An aspartate on a helix of the target, a toxin from Rhizobiaceae, marked the place where an acidic patch met a largely hydrophobic surface. A nanobody directed at this site was mutated in steps, each made on and compared with the baseline, the best design up to that point. All structures and outcomes described here came from computation, and none from measurements of binding.

The target sequence was: MAARYLFSVSAERDIASIVEHSLASFGDHQTDEYMMEFSRALDLLAANPDMGTPFNHDRSGTIYRRHRHKSHVIYYRKRRSDIFVLRVLHVKMHPDRHL

The starting nanobody, numbered sequentially along its chain, was: DVQLVESGGGLVQPGGSLRLSCAASGFTISDSVMGWFRQAPGKEREFIGAIYAAIGVAFYAISEKGRFTISRDNSKNTLYLQMNSLRPEDTAVYYCAKRRSSSSDDSERYAYWGQGTLVTVSS

That aspartate, the target's Asp32, accepted a hydrogen bond from Tyr52 in the binder's CDR2 loop and, like the target's Asp28, formed a salt bridge with Arg99 in CDR3. Elsewhere in CDR2, Ile55, Val57 and Phe59 lay along the hydrophobic surface, and Ala54 made a backbone hydrogen bond to the target's Tyr5.

The first step changed serine 107 to glycine, at a CDR3 position with no lasting contact with the target. Should this mutation be made, the prediction ran, recognition would continue essentially unaltered. Glycine made no steady contact either, so there was probably little to gain or lose, and the starting design remained the baseline.

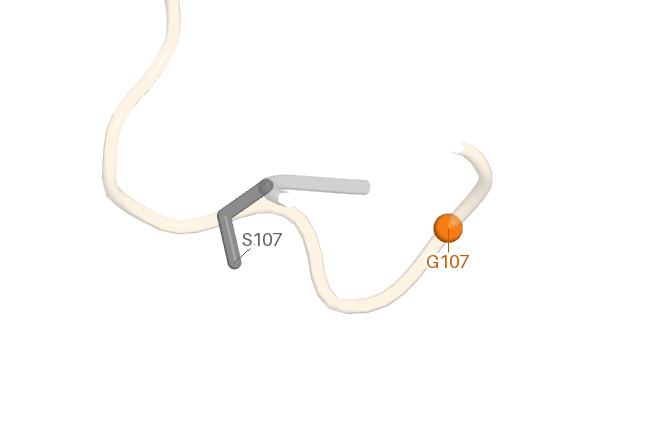
Serine 107 (gray) to glycine (orange), with the old binder laid onto the new pose and no target residue, otherwise blue, near enough to be drawn. Here and below, any dashes link polar atoms that lie close in one sampled model; the text goes by what most predictions agree on, which may be fewer bonds.

The second step combined isoleucine 55 to leucine with aspartate 105 to threonine. Ile55 had rested against the target's Tyr5, Phe7, Met35 and Ser39, while Asp105 in CDR3 had no regular partner. On this prediction, the pair would make binding stronger, and both were carried forward. Leu55 touched Phe7, Met35, Phe38 and Ser39, whereas Thr105 remained unengaged. Leucine branches farther from the backbone and may have fitted better between strand and helix, but neither mutation was tested alone.

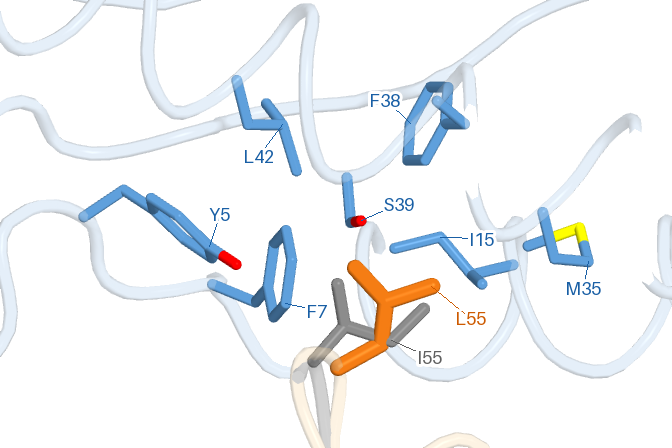
Isoleucine 55 to leucine, among target residues including Tyr5, Phe7, Met35, Phe38 and Ser39.

Next came serine 30 to arginine in CDR1, where the serine had no consistent contact. Its computed effect on binding was a probable improvement, and it joined the baseline. Arg30 formed a salt bridge with the target's Asp43, suggesting that a long, positive side chain could reach a charge beyond the range of serine.

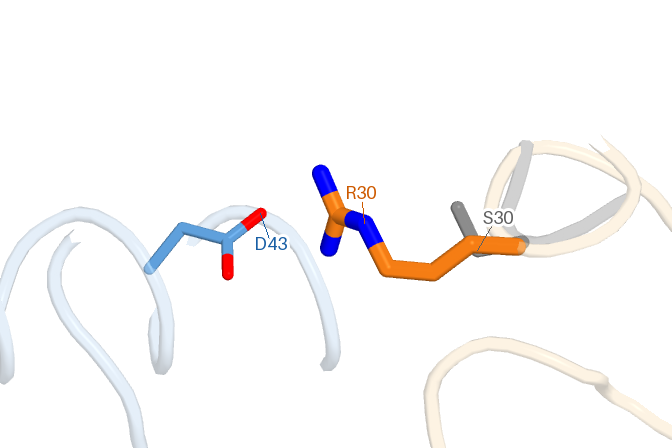
Serine 30 to arginine, beside the target's Asp43.

The fourth step changed tyrosine 52 to histidine. Besides its hydrogen bond to Asp32, the tyrosine had packed against that residue and the target's Val19 and Met35. Assessed against the target, the variant showed a large predicted loss in affinity and was set aside. It could not be positioned reliably, so its contacts were unknown; the smaller, more polar ring may have been unable to cover the hydrophobic residues while reaching the aspartate.

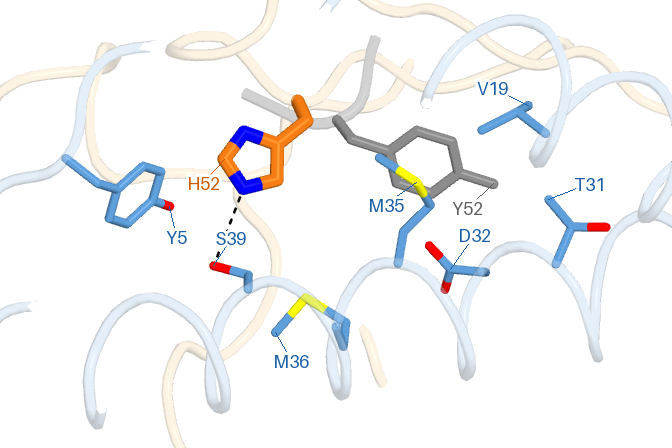
Tyrosine 52 to histidine, with target residues including Val19, Asp32 and Met35.

The same contacts with Val19, Asp32 and Met35 were at stake in the mutation of tyrosine 52 to tryptophan. In comparison to the baseline, this binder showed a severe loss of computed affinity, and Tyr52 stayed. No dependable bound arrangement emerged. Aromatic character alone was apparently insufficient, perhaps because the indole is bulkier and places its hydrogen bond donor differently.

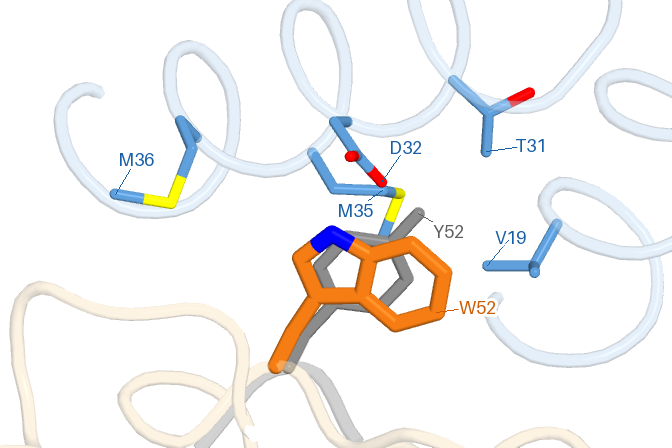
Tyrosine 52 to tryptophan, near the target's Val19, Thr31, Asp32, Met35 and Met36.

The sixth step changed valine 57 to isoleucine in CDR2, where the valine by then touched only the target's Ile15. Were this mutation made, recognition would be expected to improve, and it was adopted. Ile57 lay against Glu12, Ile15 and Ala16, its additional carbon plausibly filling space along the helix. Farther away, the binder's Ser102 gained a backbone hydrogen bond to the target's His29 and contact with Glu33, which may also have contributed.

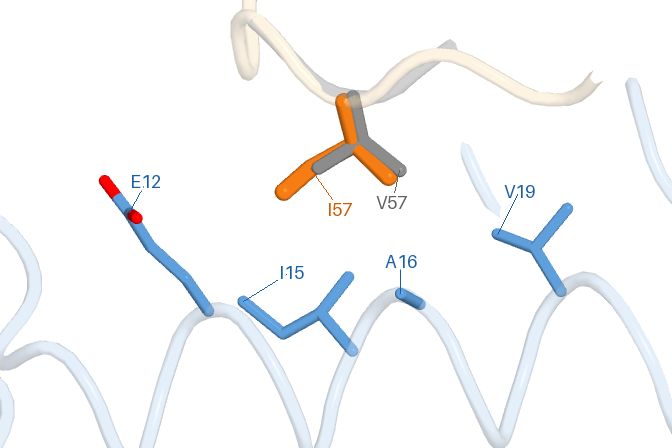
Valine 57 to isoleucine, alongside the target's Glu12, Ile15, Ala16 and Val19.

Isoleucine 57 to proline then replaced the side chain lying on Glu12, Ile15 and Ala16. According to the prediction, it would make binding much weaker, so the baseline stood. The complex was too uncertain for contacts to be assigned. Proline restricts the backbone and lacks an amide hydrogen, and it may have distorted CDR2 while also offering less packing surface.

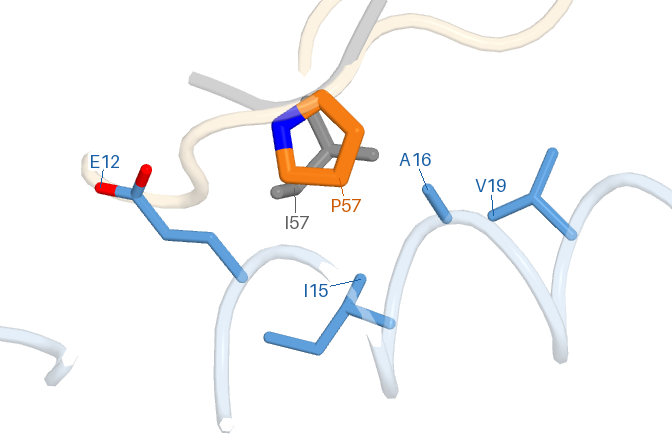
Isoleucine 57 to proline, with the target's Glu12, Ile15, Ala16 and Val19.

The eighth step, phenylalanine 59 to valine, concerned a CDR2 ring that covered the target's Val19 and Leu23. The modelled result was a probable impairment, and a large one; Phe59 was retained. Val59 reached only Val19, suggesting that it was too short to span the patch. The Ser102 bond to His29 also disappeared, as did a hydrogen bond that the binder's Arg30 made to the target's Tyr5 in the baseline.

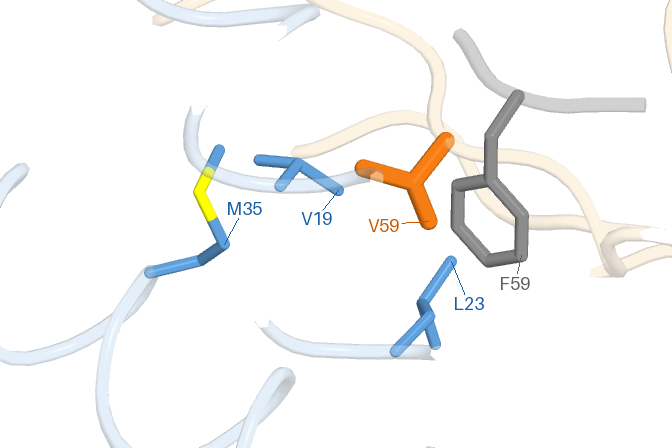
Phenylalanine 59 to valine, near the target's Val19, Leu23 and Met35.

Isoleucine 57 to arginine returned to the position facing the target's Glu12, Ile15 and Ala16. Evaluated against the target, this variant gave a steep fall in predicted affinity and was not kept. No trustworthy placement was found. Although Glu12 offered an opposite charge, a long, charged side chain probably suited the nonpolar surface of Ile15 and Ala16 poorly.

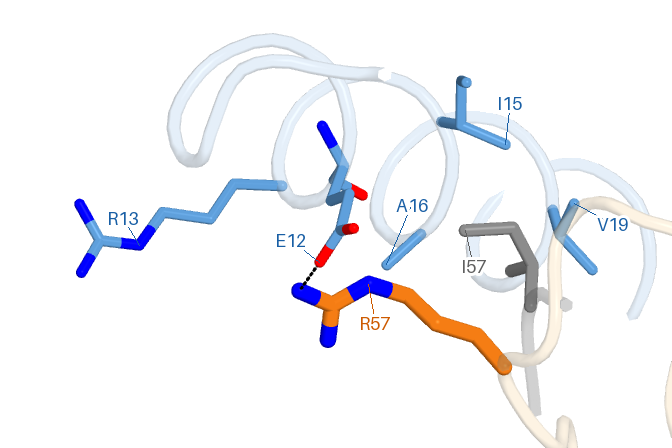
Isoleucine 57 to arginine, with the target's Glu12, Arg13, Ile15, Ala16 and Val19.

The tenth step changed arginine 30 to tyrosine, where the arginine had linked the target's Tyr5 and Asp43. Relative to the baseline, the binder carrying tyrosine showed a loss of predicted affinity, and Arg30 remained. Tyr30 formed a hydrogen bond to Asp43 but none to Tyr5. A neutral hydroxyl seemed an incomplete substitute for a group that supplied both charge and hydrogen bond donors.

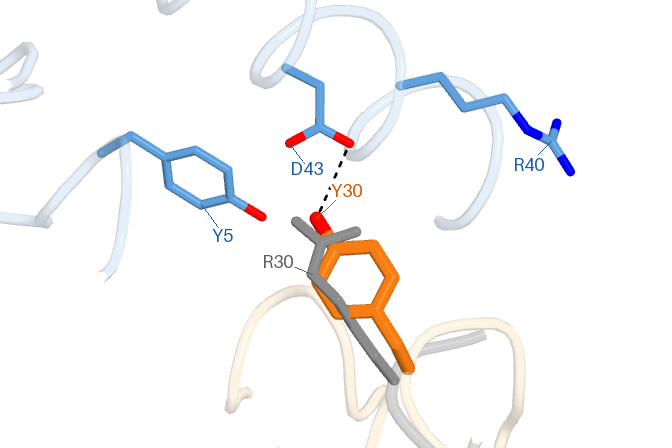
Arginine 30 to tyrosine, beside the target's Tyr5, Arg40 and Asp43.

Arginine 109 to threonine followed. In the baseline, this CDR3 arginine formed salt bridges with the target's Asp28 and Asp32 and leaned on His29. Should threonine take its place, recognition would be expected to deteriorate sharply, and the mutation was dropped. Thr109 only grazed Asp28, and the binder's Arg30 lost its bond to Tyr5. The short, neutral side chain presumably had neither the reach nor the charge for the acidic patch.

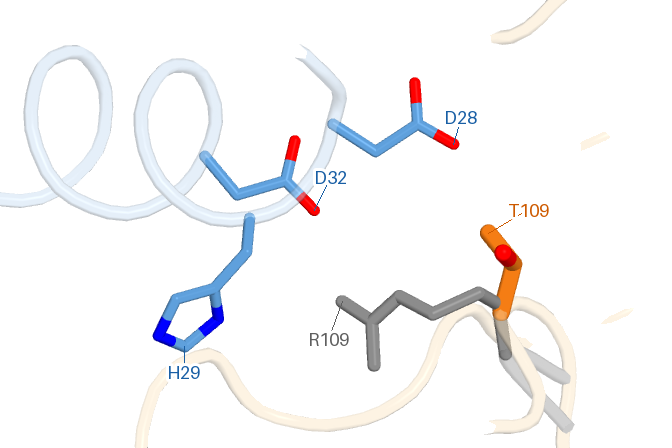
Arginine 109 to threonine, near the target's Asp28, His29 and Asp32.

The twelfth step changed isoleucine 57 to alanine, again opposite the target's Glu12, Ile15 and Ala16. On this prediction, binding would be far weaker, and the baseline was unchanged. The variant had no well-defined position on the target, but a methyl group was probably too small to pack there. Taken with valine, proline and arginine, this suggested a need for nonpolar bulk of about isoleucine's size and shape.

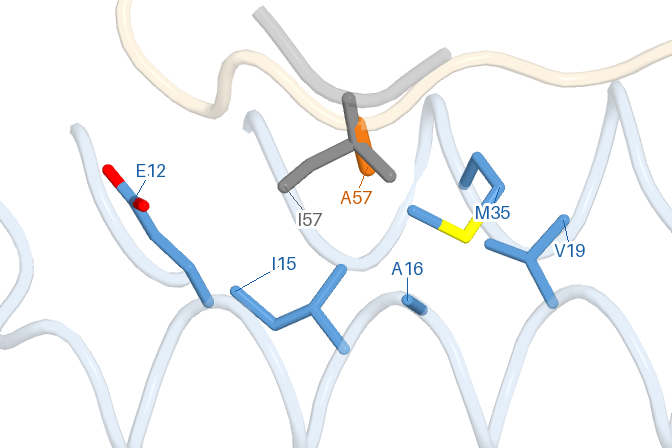
Isoleucine 57 to alanine, with the target's Glu12, Ile15, Ala16, Val19 and Met35.

Serine 102 to histidine altered a CDR3 residue that sat against the target's Asp32 and Glu33 and made a backbone hydrogen bond to His29. The computed verdict was a probable impairment, and serine was kept. His102 held no steady contact, and the binder's Arg109 lost its salt bridge to Asp32. The larger ring may have displaced the loop, which would explain how a side-chain change removed a backbone bond.

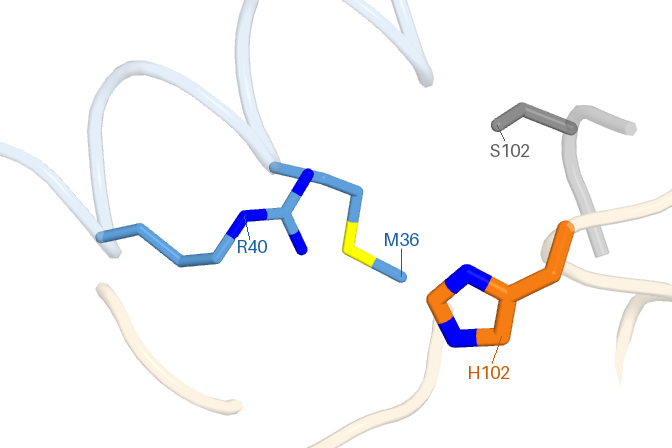
Serine 102 to histidine, with the old binder laid onto the new pose and the target's Met36 and Arg40 drawn.

The fourteenth step changed tyrosine 52 to arginine, amid the target's Val19, Asp32 and Met35. Modelled against the target, the variant showed a large loss in affinity and was discarded. Its binding geometry remained unresolved. Arginine could in principle pair with Asp32, but like histidine and tryptophan it probably failed to reproduce tyrosine's combination of a fitting ring and a well-placed hydroxyl.

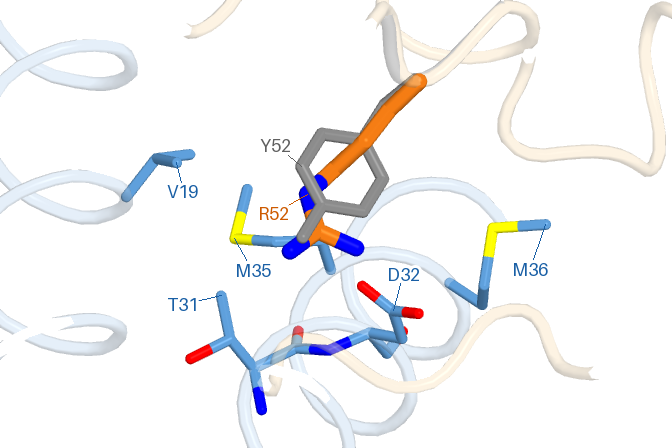
Tyrosine 52 to arginine, with the variant laid onto the earlier design's pose near target residues including Val19, Asp32 and Met35.

In the binder's CDR1, serine 32 to glutamine changed a residue that just brushed the target's Met36. Compared with the baseline, this binder showed no appreciable change in predicted affinity, and the mutation was not adopted. Gln32 met Met36 only marginally as well, so its added length appeared to find no useful partner.

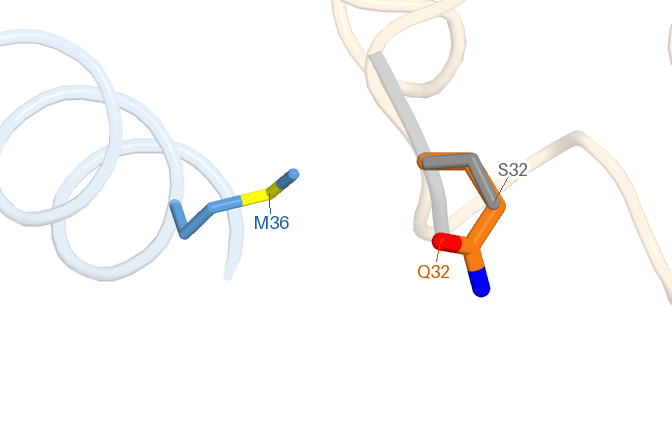
The binder's serine 32 to glutamine, beside the target's Met36.

The sixteenth step changed the binder's serine 32 to aspartate, at the same glancing contact with Met36. If it were made, recognition would be expected to deteriorate, so serine stayed. The contact remained marginal and did not explain the result. Since neutral glutamine was tolerated, one possibility was that negative charge was unwelcome near an already acidic target surface.

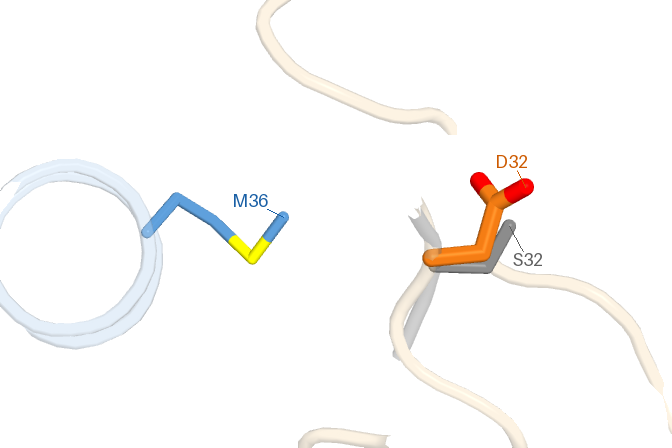
The binder's serine 32 to aspartate, beside the target's Met36.

Arginine 109 to leucine revisited the residue that paired with the target's Asp28 and Asp32 and touched His29. By this prediction, it would make binding weaker, and Arg109 was retained. Leu109 packed against Asp28 but could form no salt bridges. That remaining contact may explain why the penalty was milder than with threonine, while both results pointed to the value of positive charge.

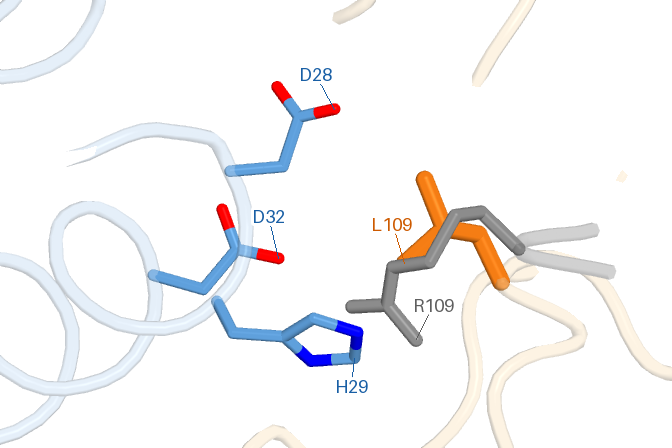
Arginine 109 to leucine, near the target's Asp28, His29 and Asp32.

The best design overall was the baseline established at the sixth step, which carried serine 30 to arginine, isoleucine 55 to leucine, valine 57 to isoleucine and aspartate 105 to threonine. It was predicted to bind far better than the starting nanobody, and its interface was modelled with confidence.

Its sequence was: DVQLVESGGGLVQPGGSLRLSCAASGFTIRDSVMGWFRQAPGKEREFIGAIYAALGIAFYAISEKGRFTISRDNSKNTLYLQMNSLRPEDTAVYYCAKRRSSSSTDSERYAYWGQGTLVTVSS

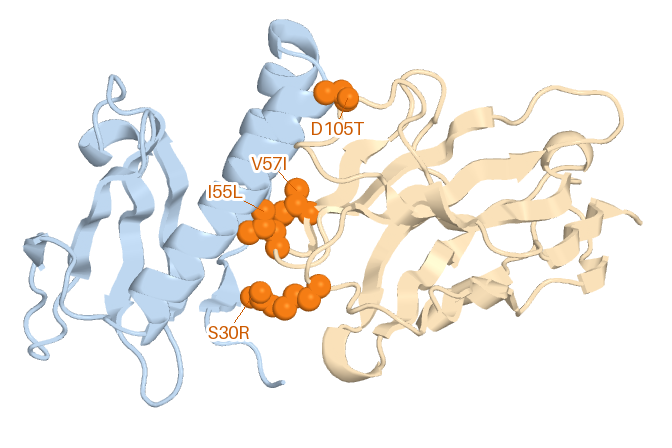
The whole final complex, with the target in pale blue, the binder in pale orange and the side chains that differ from the start as orange spheres.

Taken together, the predictions favored a closely fitted, largely hydrophobic CDR2 flanked by positive charges. The binder's position 52 called for tyrosine, whose ring lay on Val19 and Met35 while it bonded to Asp32. Isoleucine was preferred at 57, against Ile15 and Ala16, and phenylalanine at 59, across Val19 and Leu23. Leu55 sat among the target's Tyr5, Phe7, Met35, Phe38 and Ser39, beside the backbone bond from Ala54, although its benefit was never separated from that of Thr105. On one flank, the binder's Arg30 engaged Asp43 and Tyr5. On the other, its Arg109 and the unvaried Arg99 paired with Asp28 and Asp32, with the small Ser102 lying close against the helix.

The changes to avoid, on these predictions, were replacing Tyr52 even with another aromatic residue, shortening Phe59, and placing a small, charged or backbone-constraining residue at 57. They also argued against removing the positive charge at 30 or 109, adding bulk at 102, and introducing an acid at the binder's position 32.